Biochemist: This site on ribonuclease 3 from Alphaproteobacteria mixes greasy and charged side chains across helices and loops. How does a minibinder cover such a surface and repay the cost of stripping water from its polar groups?

The target sequence is: MSTDSLVRLQDNLGYTFQDKALLDQALRHSSATKQNQQSYERLEFLGDRILGLCVAELLYQIYPFDKEGALAQRHSALVCEDVLAQIAQDLSLGVLIQGETKNFSKNRPSVLADAVEALIAVVYLEKGLSEVQKVIKKFWRPLIAEMTTAPKDPKSALQEWAHKHNKNAPLYSLIKRSGPDHDPLFTVQVSLDKTRQETAQGSSLKQAEKNAAIALLKGLNKQSVE

The starting binder is: DEDEDEDEREARIRDVMERFLALAERRLAKLYERLGFDEEDVKLMKLIIQSFFHYVIEEHGLGDGSDAEVQALWEGFKDFVPAIVARR

The predicted pose of the binder on its target:
């Protein structure tokens, strides 16, 4: 890794690495080595637990009135692969990871996420919990600030959108029920009008309706920019 | 009232929550300025205020939705403000 790339990574993290061999290990995909202990997997294992602890502590402090179920739901949303991959993109890790490609930024979100966790482990191993908490707080506190107090039910959110825009209430229709009786698949359509409609599937009628509302809301949000 | 459906009850809860949030934000505005709250801090405080509201509704239920109820929610919440800002 070049000196410029290292300085940029450290500036973005707000942390200066001490053990460059350990940093290189955190940024090595298994495709770059035949020895598993030389790639990021063991660091990822440790980093996953450290991240989980630090994010749980942030949520505990920020949401003193939430019950454990709501905290767990928020925690899962914050430490998922998509979130970790986005942080990796913000850090430009895809071009820093050694492996089968020179750039992991495209279509490799699991590798990107693993590298973030591995970097967290390096910070922890070098400077302990207090320092890694600062790094995690820097990146996760803004994400928490963008969350709502509770995930809004997508059917309720779509009904509110329709009301605000003087549209009829959403109409849900079961299109078909398929699959074996012990593992059914429901296909549902939601419609606001002839042009605003979506279909989705789920393992229950309620889940299919929620998924259809989610899909329609995504389309409506894209249209509002134009 | 006792035959109120889920959608009507949820709308009443949301109305009271929005009025409570607006009151709390007005009452905290000078504190935010004095403590140098940025946009992230304000967003986090909004989430905490909403979480307190849902806690109260779950423990005590929704009252009459009056301005007096909204004021009582503020009176209950304000006692937690010093601890919340100290953890910032």

Structural biologist: Every structure and outcome here is computed rather than measured. Each mutant is compared with the parent sequence, meaning the best design so far. The starting binder has no reliably predicted position on the target.

Biochemist: I'm deciding whether to order the binder's Gln50 to Asn mutant. Does it bind better or worse?

Structural biologist: Worse, by prediction. Neither version of this second-helix residue gives a dependable complex, so no contacts explain the drop. Gln50 stays.

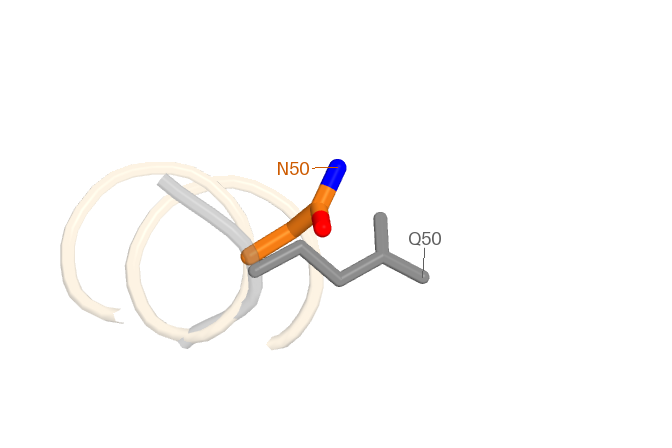
Gln50 to Asn, with the old side chain gray and the new orange; target residues, blue in close-ups, are too distant to appear. Here and below, any dashes link polar atoms that lie close in one sampled model; a bond that most other predictions lack is treated as absent in the text.

Biochemist: Should I expect Lys46 to Arg with Ser51 to Val to leave binding intact, or change it?

Structural biologist: Expect a change for the worse. Both sit in the second helix, but the binder's placement remains uncertain, and I can't blame either alone. Neither is kept.

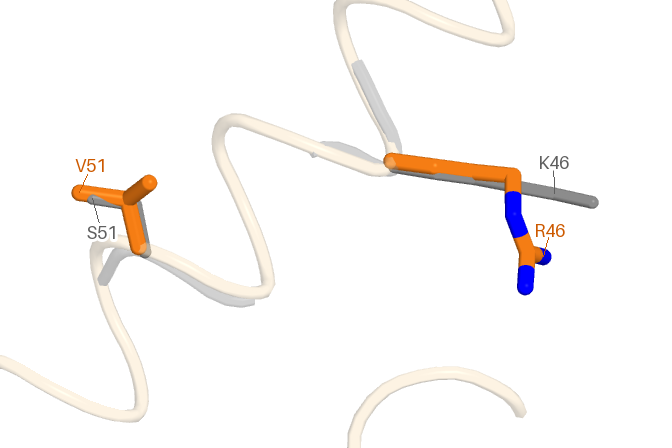
Lys46 to Arg and Ser51 to Val, with no target residue near enough to draw.

Biochemist: How does Leu44 to Lys affect the bound state?

Structural biologist: It is predicted to be destabilised. The second helix trades a hydrocarbon for a charge, but without a credible docking I can't say why that hurts. Leu44 stays.

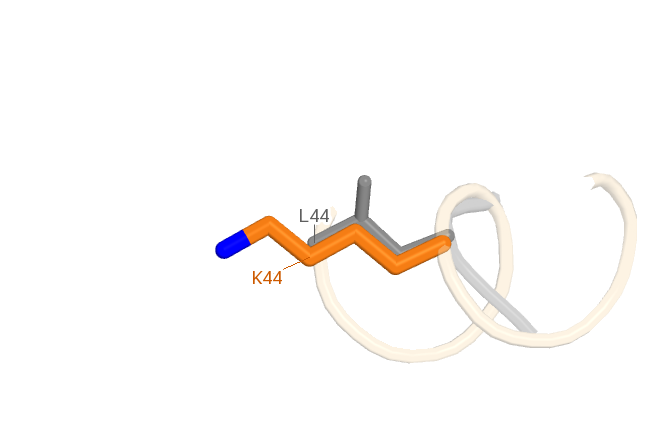
Leu44 to Lys, with no target residue within drawing range.

Biochemist: Would Leu47 to Glu with Arg88 to Tyr strengthen the grip?

Structural biologist: No, the predicted grip weakens. One substitution is in the second helix and the other at the chain's end, and there is still no trustworthy interface to interpret. The starting binder remains the parent sequence.

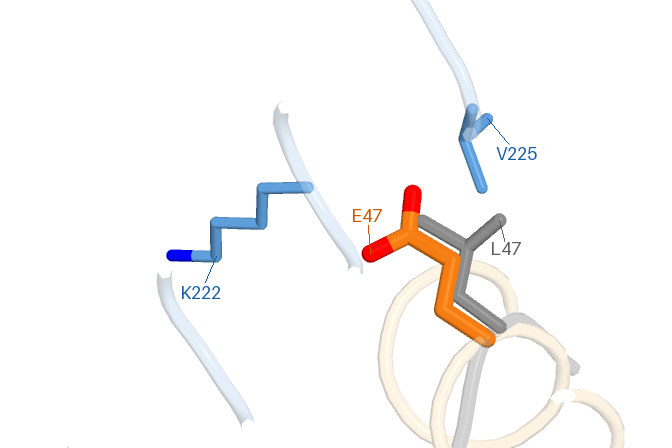
Leu47 to Glu, with target Lys222 and Val225.

Biochemist: Quick check on Ser51 to Asn: gain, loss, or wash?

Structural biologist: A predicted gain, and the binder now takes a definite position. Its Asn51 rests against target Tyr63 and Phe65, hydrogen bonding to the backbone of Phe65 and to Asp66. An amide reaches farther than serine's hydroxyl and has separate donor and acceptor groups, which probably suits this target loop. Asn51 is carried forward.

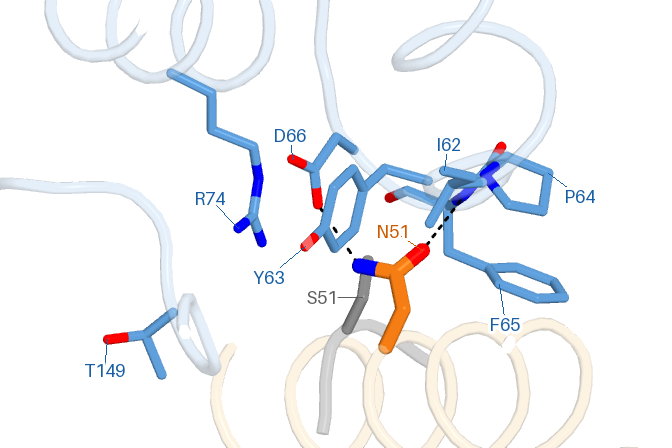
Ser51 to Asn, with target residues including Tyr63, Phe65 and Asp66.

Biochemist: Does Glu40 to Trp with Phe52 to Val give better affinity than that parent sequence?

Structural biologist: No, far poorer predicted affinity, and the docking becomes uncertain. In the parent's second helix, Glu40 only grazes target Arg141, while Phe52 lies against target Phe65. Valine may remove useful aromatic packing, or tryptophan may be too bulky. The pair can't distinguish these, and both are dropped.

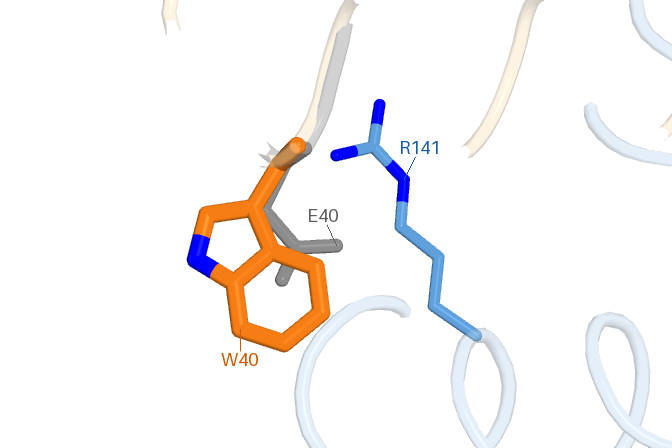
Glu40 to Trp, overlaid on the parent's pose beside target Arg141.

Biochemist: Would a mutant with Ile48 to Met and Asn51 to Phe bind better or worse?

Structural biologist: Far worse in the prediction, with no settled placement. The parent's Ile48, in the second helix, contacts target Ile62 and Pro64. Phenylalanine cannot make Asn51's side-chain hydrogen bonds, a plausible cause, though methionine may contribute. Neither is retained.

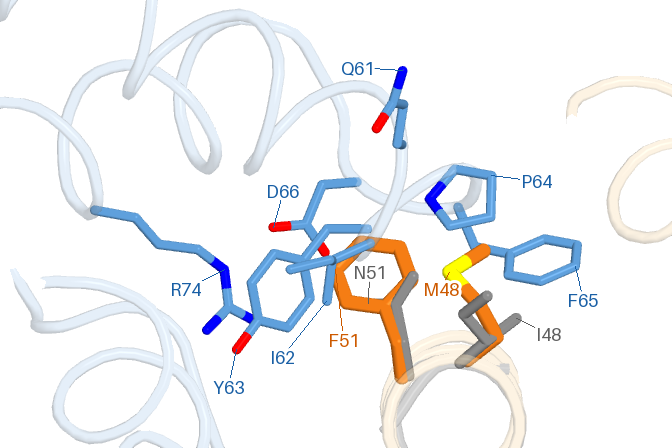
Ile48 to Met and Asn51 to Phe, overlaid on the parent's pose near target Ile62, Pro64, Phe65 and Asp66.

Biochemist: Should Glu40 to Leu leave binding intact, or change it?

Structural biologist: It changes predicted binding for the better. Where glutamate only brushes target Arg141, leucine nestles against both Arg141 and Pro142. Arginine's stem and proline's ring offer hydrocarbon surface, which likely explains the preference despite the nearby positive charge. Binder Leu44 loses contact with target Ile62, but Leu40 joins the parent sequence.

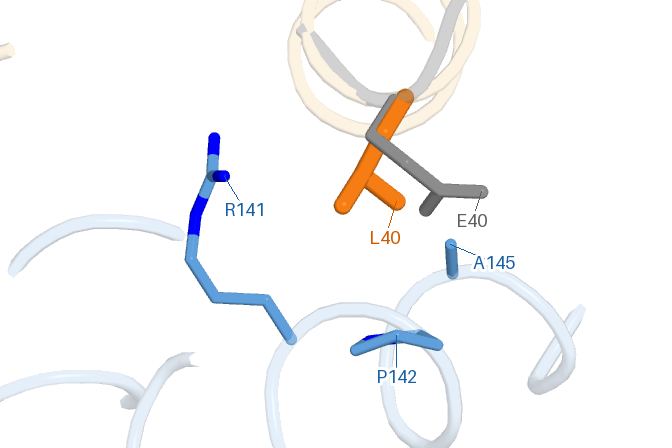
Glu40 to Leu, with target Arg141, Pro142 and Ala145.

Biochemist: How would you characterise the impact of Asn51 to Ser on the bound state?

Structural biologist: The modelled complex is greatly destabilised. Serine still hydrogen bonds to target Asp66, but loses the bond to Phe65's backbone and the packing against Tyr63 and Phe65. Elsewhere, binder Leu47 shifts from target Ile62 to Tyr63, and binder Phe77 meets target Phe65. Reaching Asp66 is apparently not enough, so Asn51 stays.

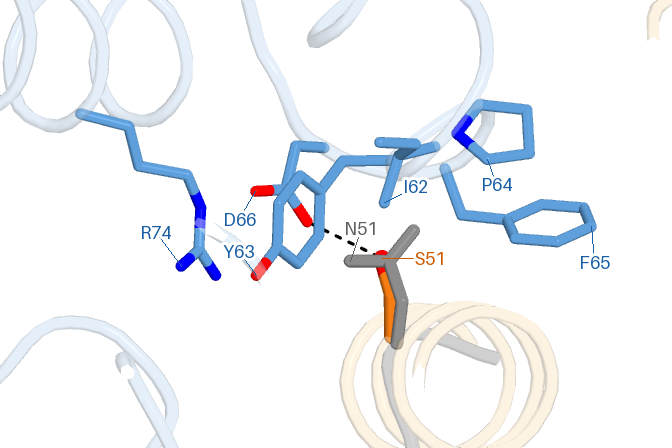
Asn51 to Ser, with target residues including Tyr63, Phe65 and Asp66.

Biochemist: Would Tyr55 to Leu tighten the binder's hold?

Structural biologist: No, the computed hold loosens. Either side chain reaches target Phe65 from the second helix, though an aromatic ring may fit it better. Binder Glu18 also comes near target Glu160, and those like charges may repel. Tyr55 is retained.

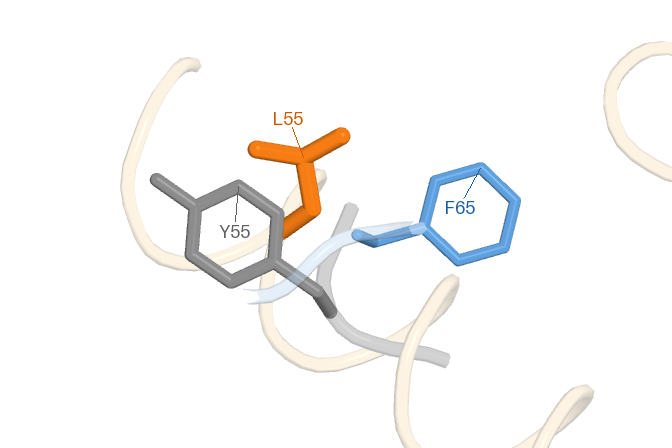
Tyr55 to Leu, with target Phe65.

Biochemist: And Leu47 to Phe: gain, loss, or wash?

Structural biologist: A large predicted loss. Leucine fits against target Ile62 and Ile144, whereas phenylalanine leaves no convincing complex. I infer that the rigid ring is too large for that space. The parent sequence stands.

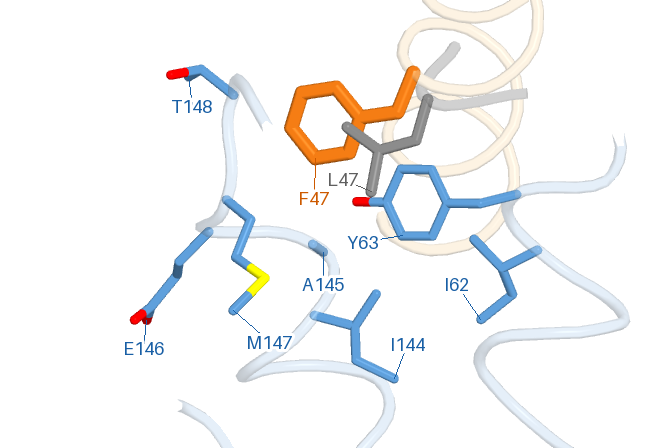
Leu47 to Phe, with target residues including Ile62, Tyr63 and Ile144.

Biochemist: Does Leu47 to Tyr give better affinity than the parent sequence has?

Structural biologist: No, predicted affinity is much poorer, and it is discarded. Leucine's contacts with the target isoleucines give way to an unreliable placement. Adding a hydroxyl doesn't rescue the ring, consistent with a problem of size or shape.

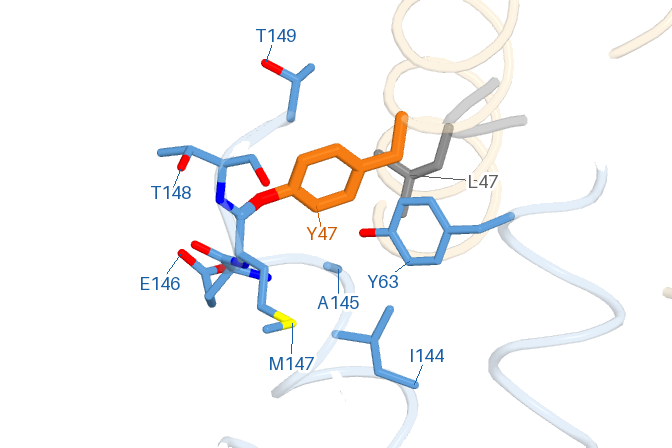
Leu47 to Tyr, with target residues including Tyr63, Ile144 and Met147.

Biochemist: Suppose I order Leu47 to Phe together with Phe80 to Tyr. Better binding or worse?

Structural biologist: Much worse, as modelled, and again without a clear docking. The parent's Phe80 touches target Phe65 from the third helix. Since Phe47 is already damaging alone, this says little about Tyr80 except that it doesn't compensate. Neither goes forward.

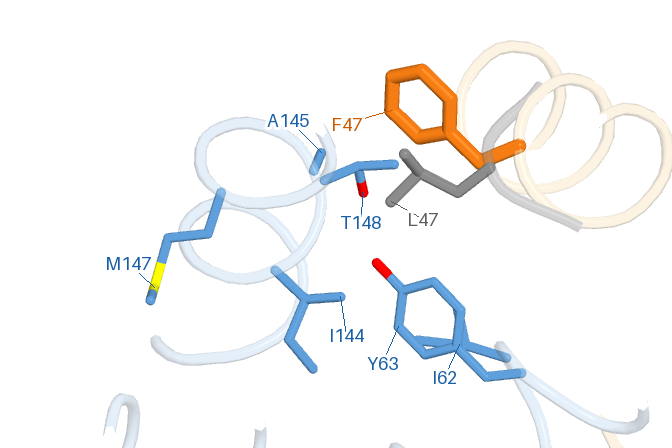
Leu47 to Phe in the double mutant, with target residues including Ile62, Tyr63 and Ile144.

Biochemist: Should I expect Asn51 to Arg to preserve binding, or change it?

Structural biologist: Expect a sharp change for the worse. Arginine could in principle pair with target Asp66, yet the binder loses its defined position. The long, charged side chain probably can't reproduce asparagine's close fit to the target's Tyr63 and Phe65. Asn51 remains.

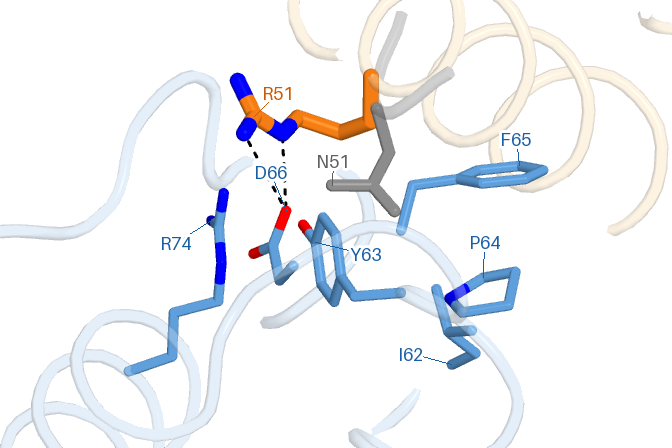
Asn51 to Arg, with target residues including Phe65, Asp66 and Arg74.

Biochemist: What do Leu47 to Asn and Ile48 to Thr together do to the bound state?

Structural biologist: They greatly stabilise it in the prediction, and both enter the parent sequence. Asn47 exchanges leucine's packing against target Ile62 and Ile144 for hydrogen bonds to Tyr63 and the backbones of Ile144 and Met147, and also leans on Tyr63. Thr48 keeps isoleucine's contact with target Pro64, but hydrogen bonds to Ile62's backbone instead of packing against that residue. Binder Leu44 regains its contact with Ile62.

Small polar side chains seem to satisfy target groups that hydrocarbons can only cover. Neither substitution appears alone, so the credit belongs to the pair.

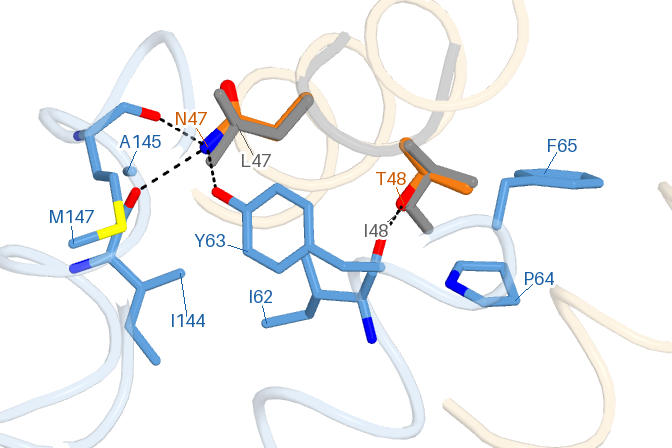
Leu47 to Asn and Ile48 to Thr, with target residues including Ile62, Tyr63, Pro64, Ile144 and Met147.

Biochemist: Would Asp41 to Ser with Gln50 to Met strengthen the grip?

Structural biologist: No, predicted binding stays roughly where it is. In the second helix, Ser41 replaces aspartate's salt bridge to target Arg141 with a hydrogen bond, perhaps an adequate substitute. Position 50 has no persistent target contact either way, and binder Lys43 loses its packing against target Ala145. The parent sequence is kept.

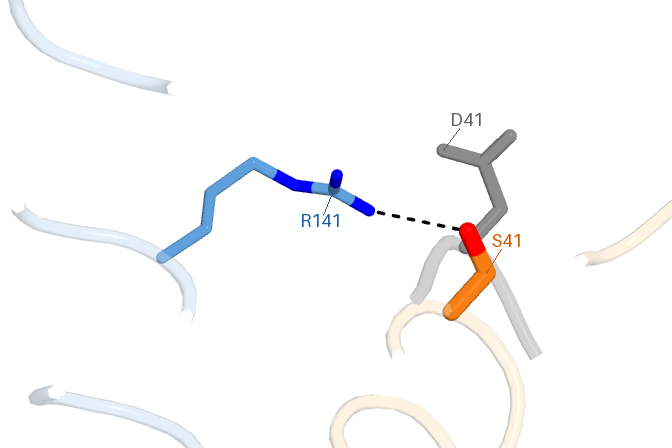
Asp41 to Ser, with target Arg141.

Biochemist: Which design comes out best overall?

Structural biologist: The one combining Glu40 to Leu, Leu47 to Asn, Ile48 to Thr and Ser51 to Asn. It has a confidently modelled interface and is predicted to bind far better than the starting binder.

Its sequence is: DEDEDEDEREARIRDVMERFLALAERRLAKLYERLGFDELDVKLMKNTIQNFFHYVIEEHGLGDGSDAEVQALWEGFKDFVPAIVARR

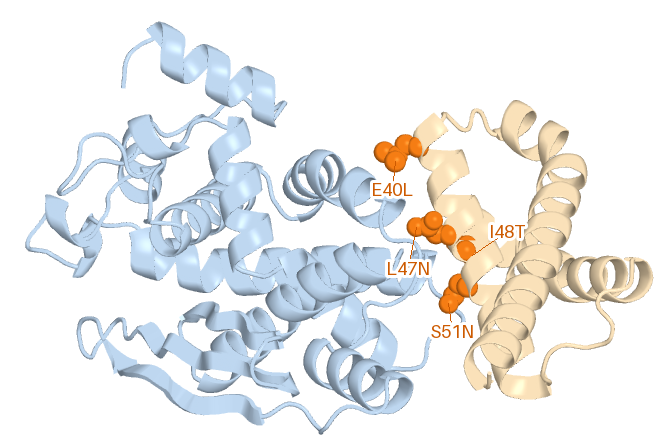
The whole final complex, with the target pale blue, the binder pale orange and side chains that differ from the start as orange spheres.

Biochemist: So what does this target want from a binder?

Structural biologist: The predictions favor a helix presenting short polar side chains to the target's backbone, with hydrophobic packing around them. Binder Asn51 has the clearest individual support, while Asn47 and Thr48 are favored as a pair. On one side, binder Leu40 and Leu44 cover the target helix around Arg141. On the other, binder Phe52, Tyr55 and Phe80 gather around target Phe65, though only Tyr55 is probed alone.

At the edges, binder Asp41 and Lys43 form salt bridges with target Arg141 and Glu146 respectively, and the first looks replaceable. Binder Arg87 and Arg88 meet the target around Gln61 and Ile62.

The predictions argue against aromatic rings at binder position 47, serine or arginine at 51, and leucine at 55, and they prefer leucine to glutamate at 40. Here, a side chain that fits closely and satisfies nearby backbone groups appears more valuable than one that merely adds bulk or an opposite charge.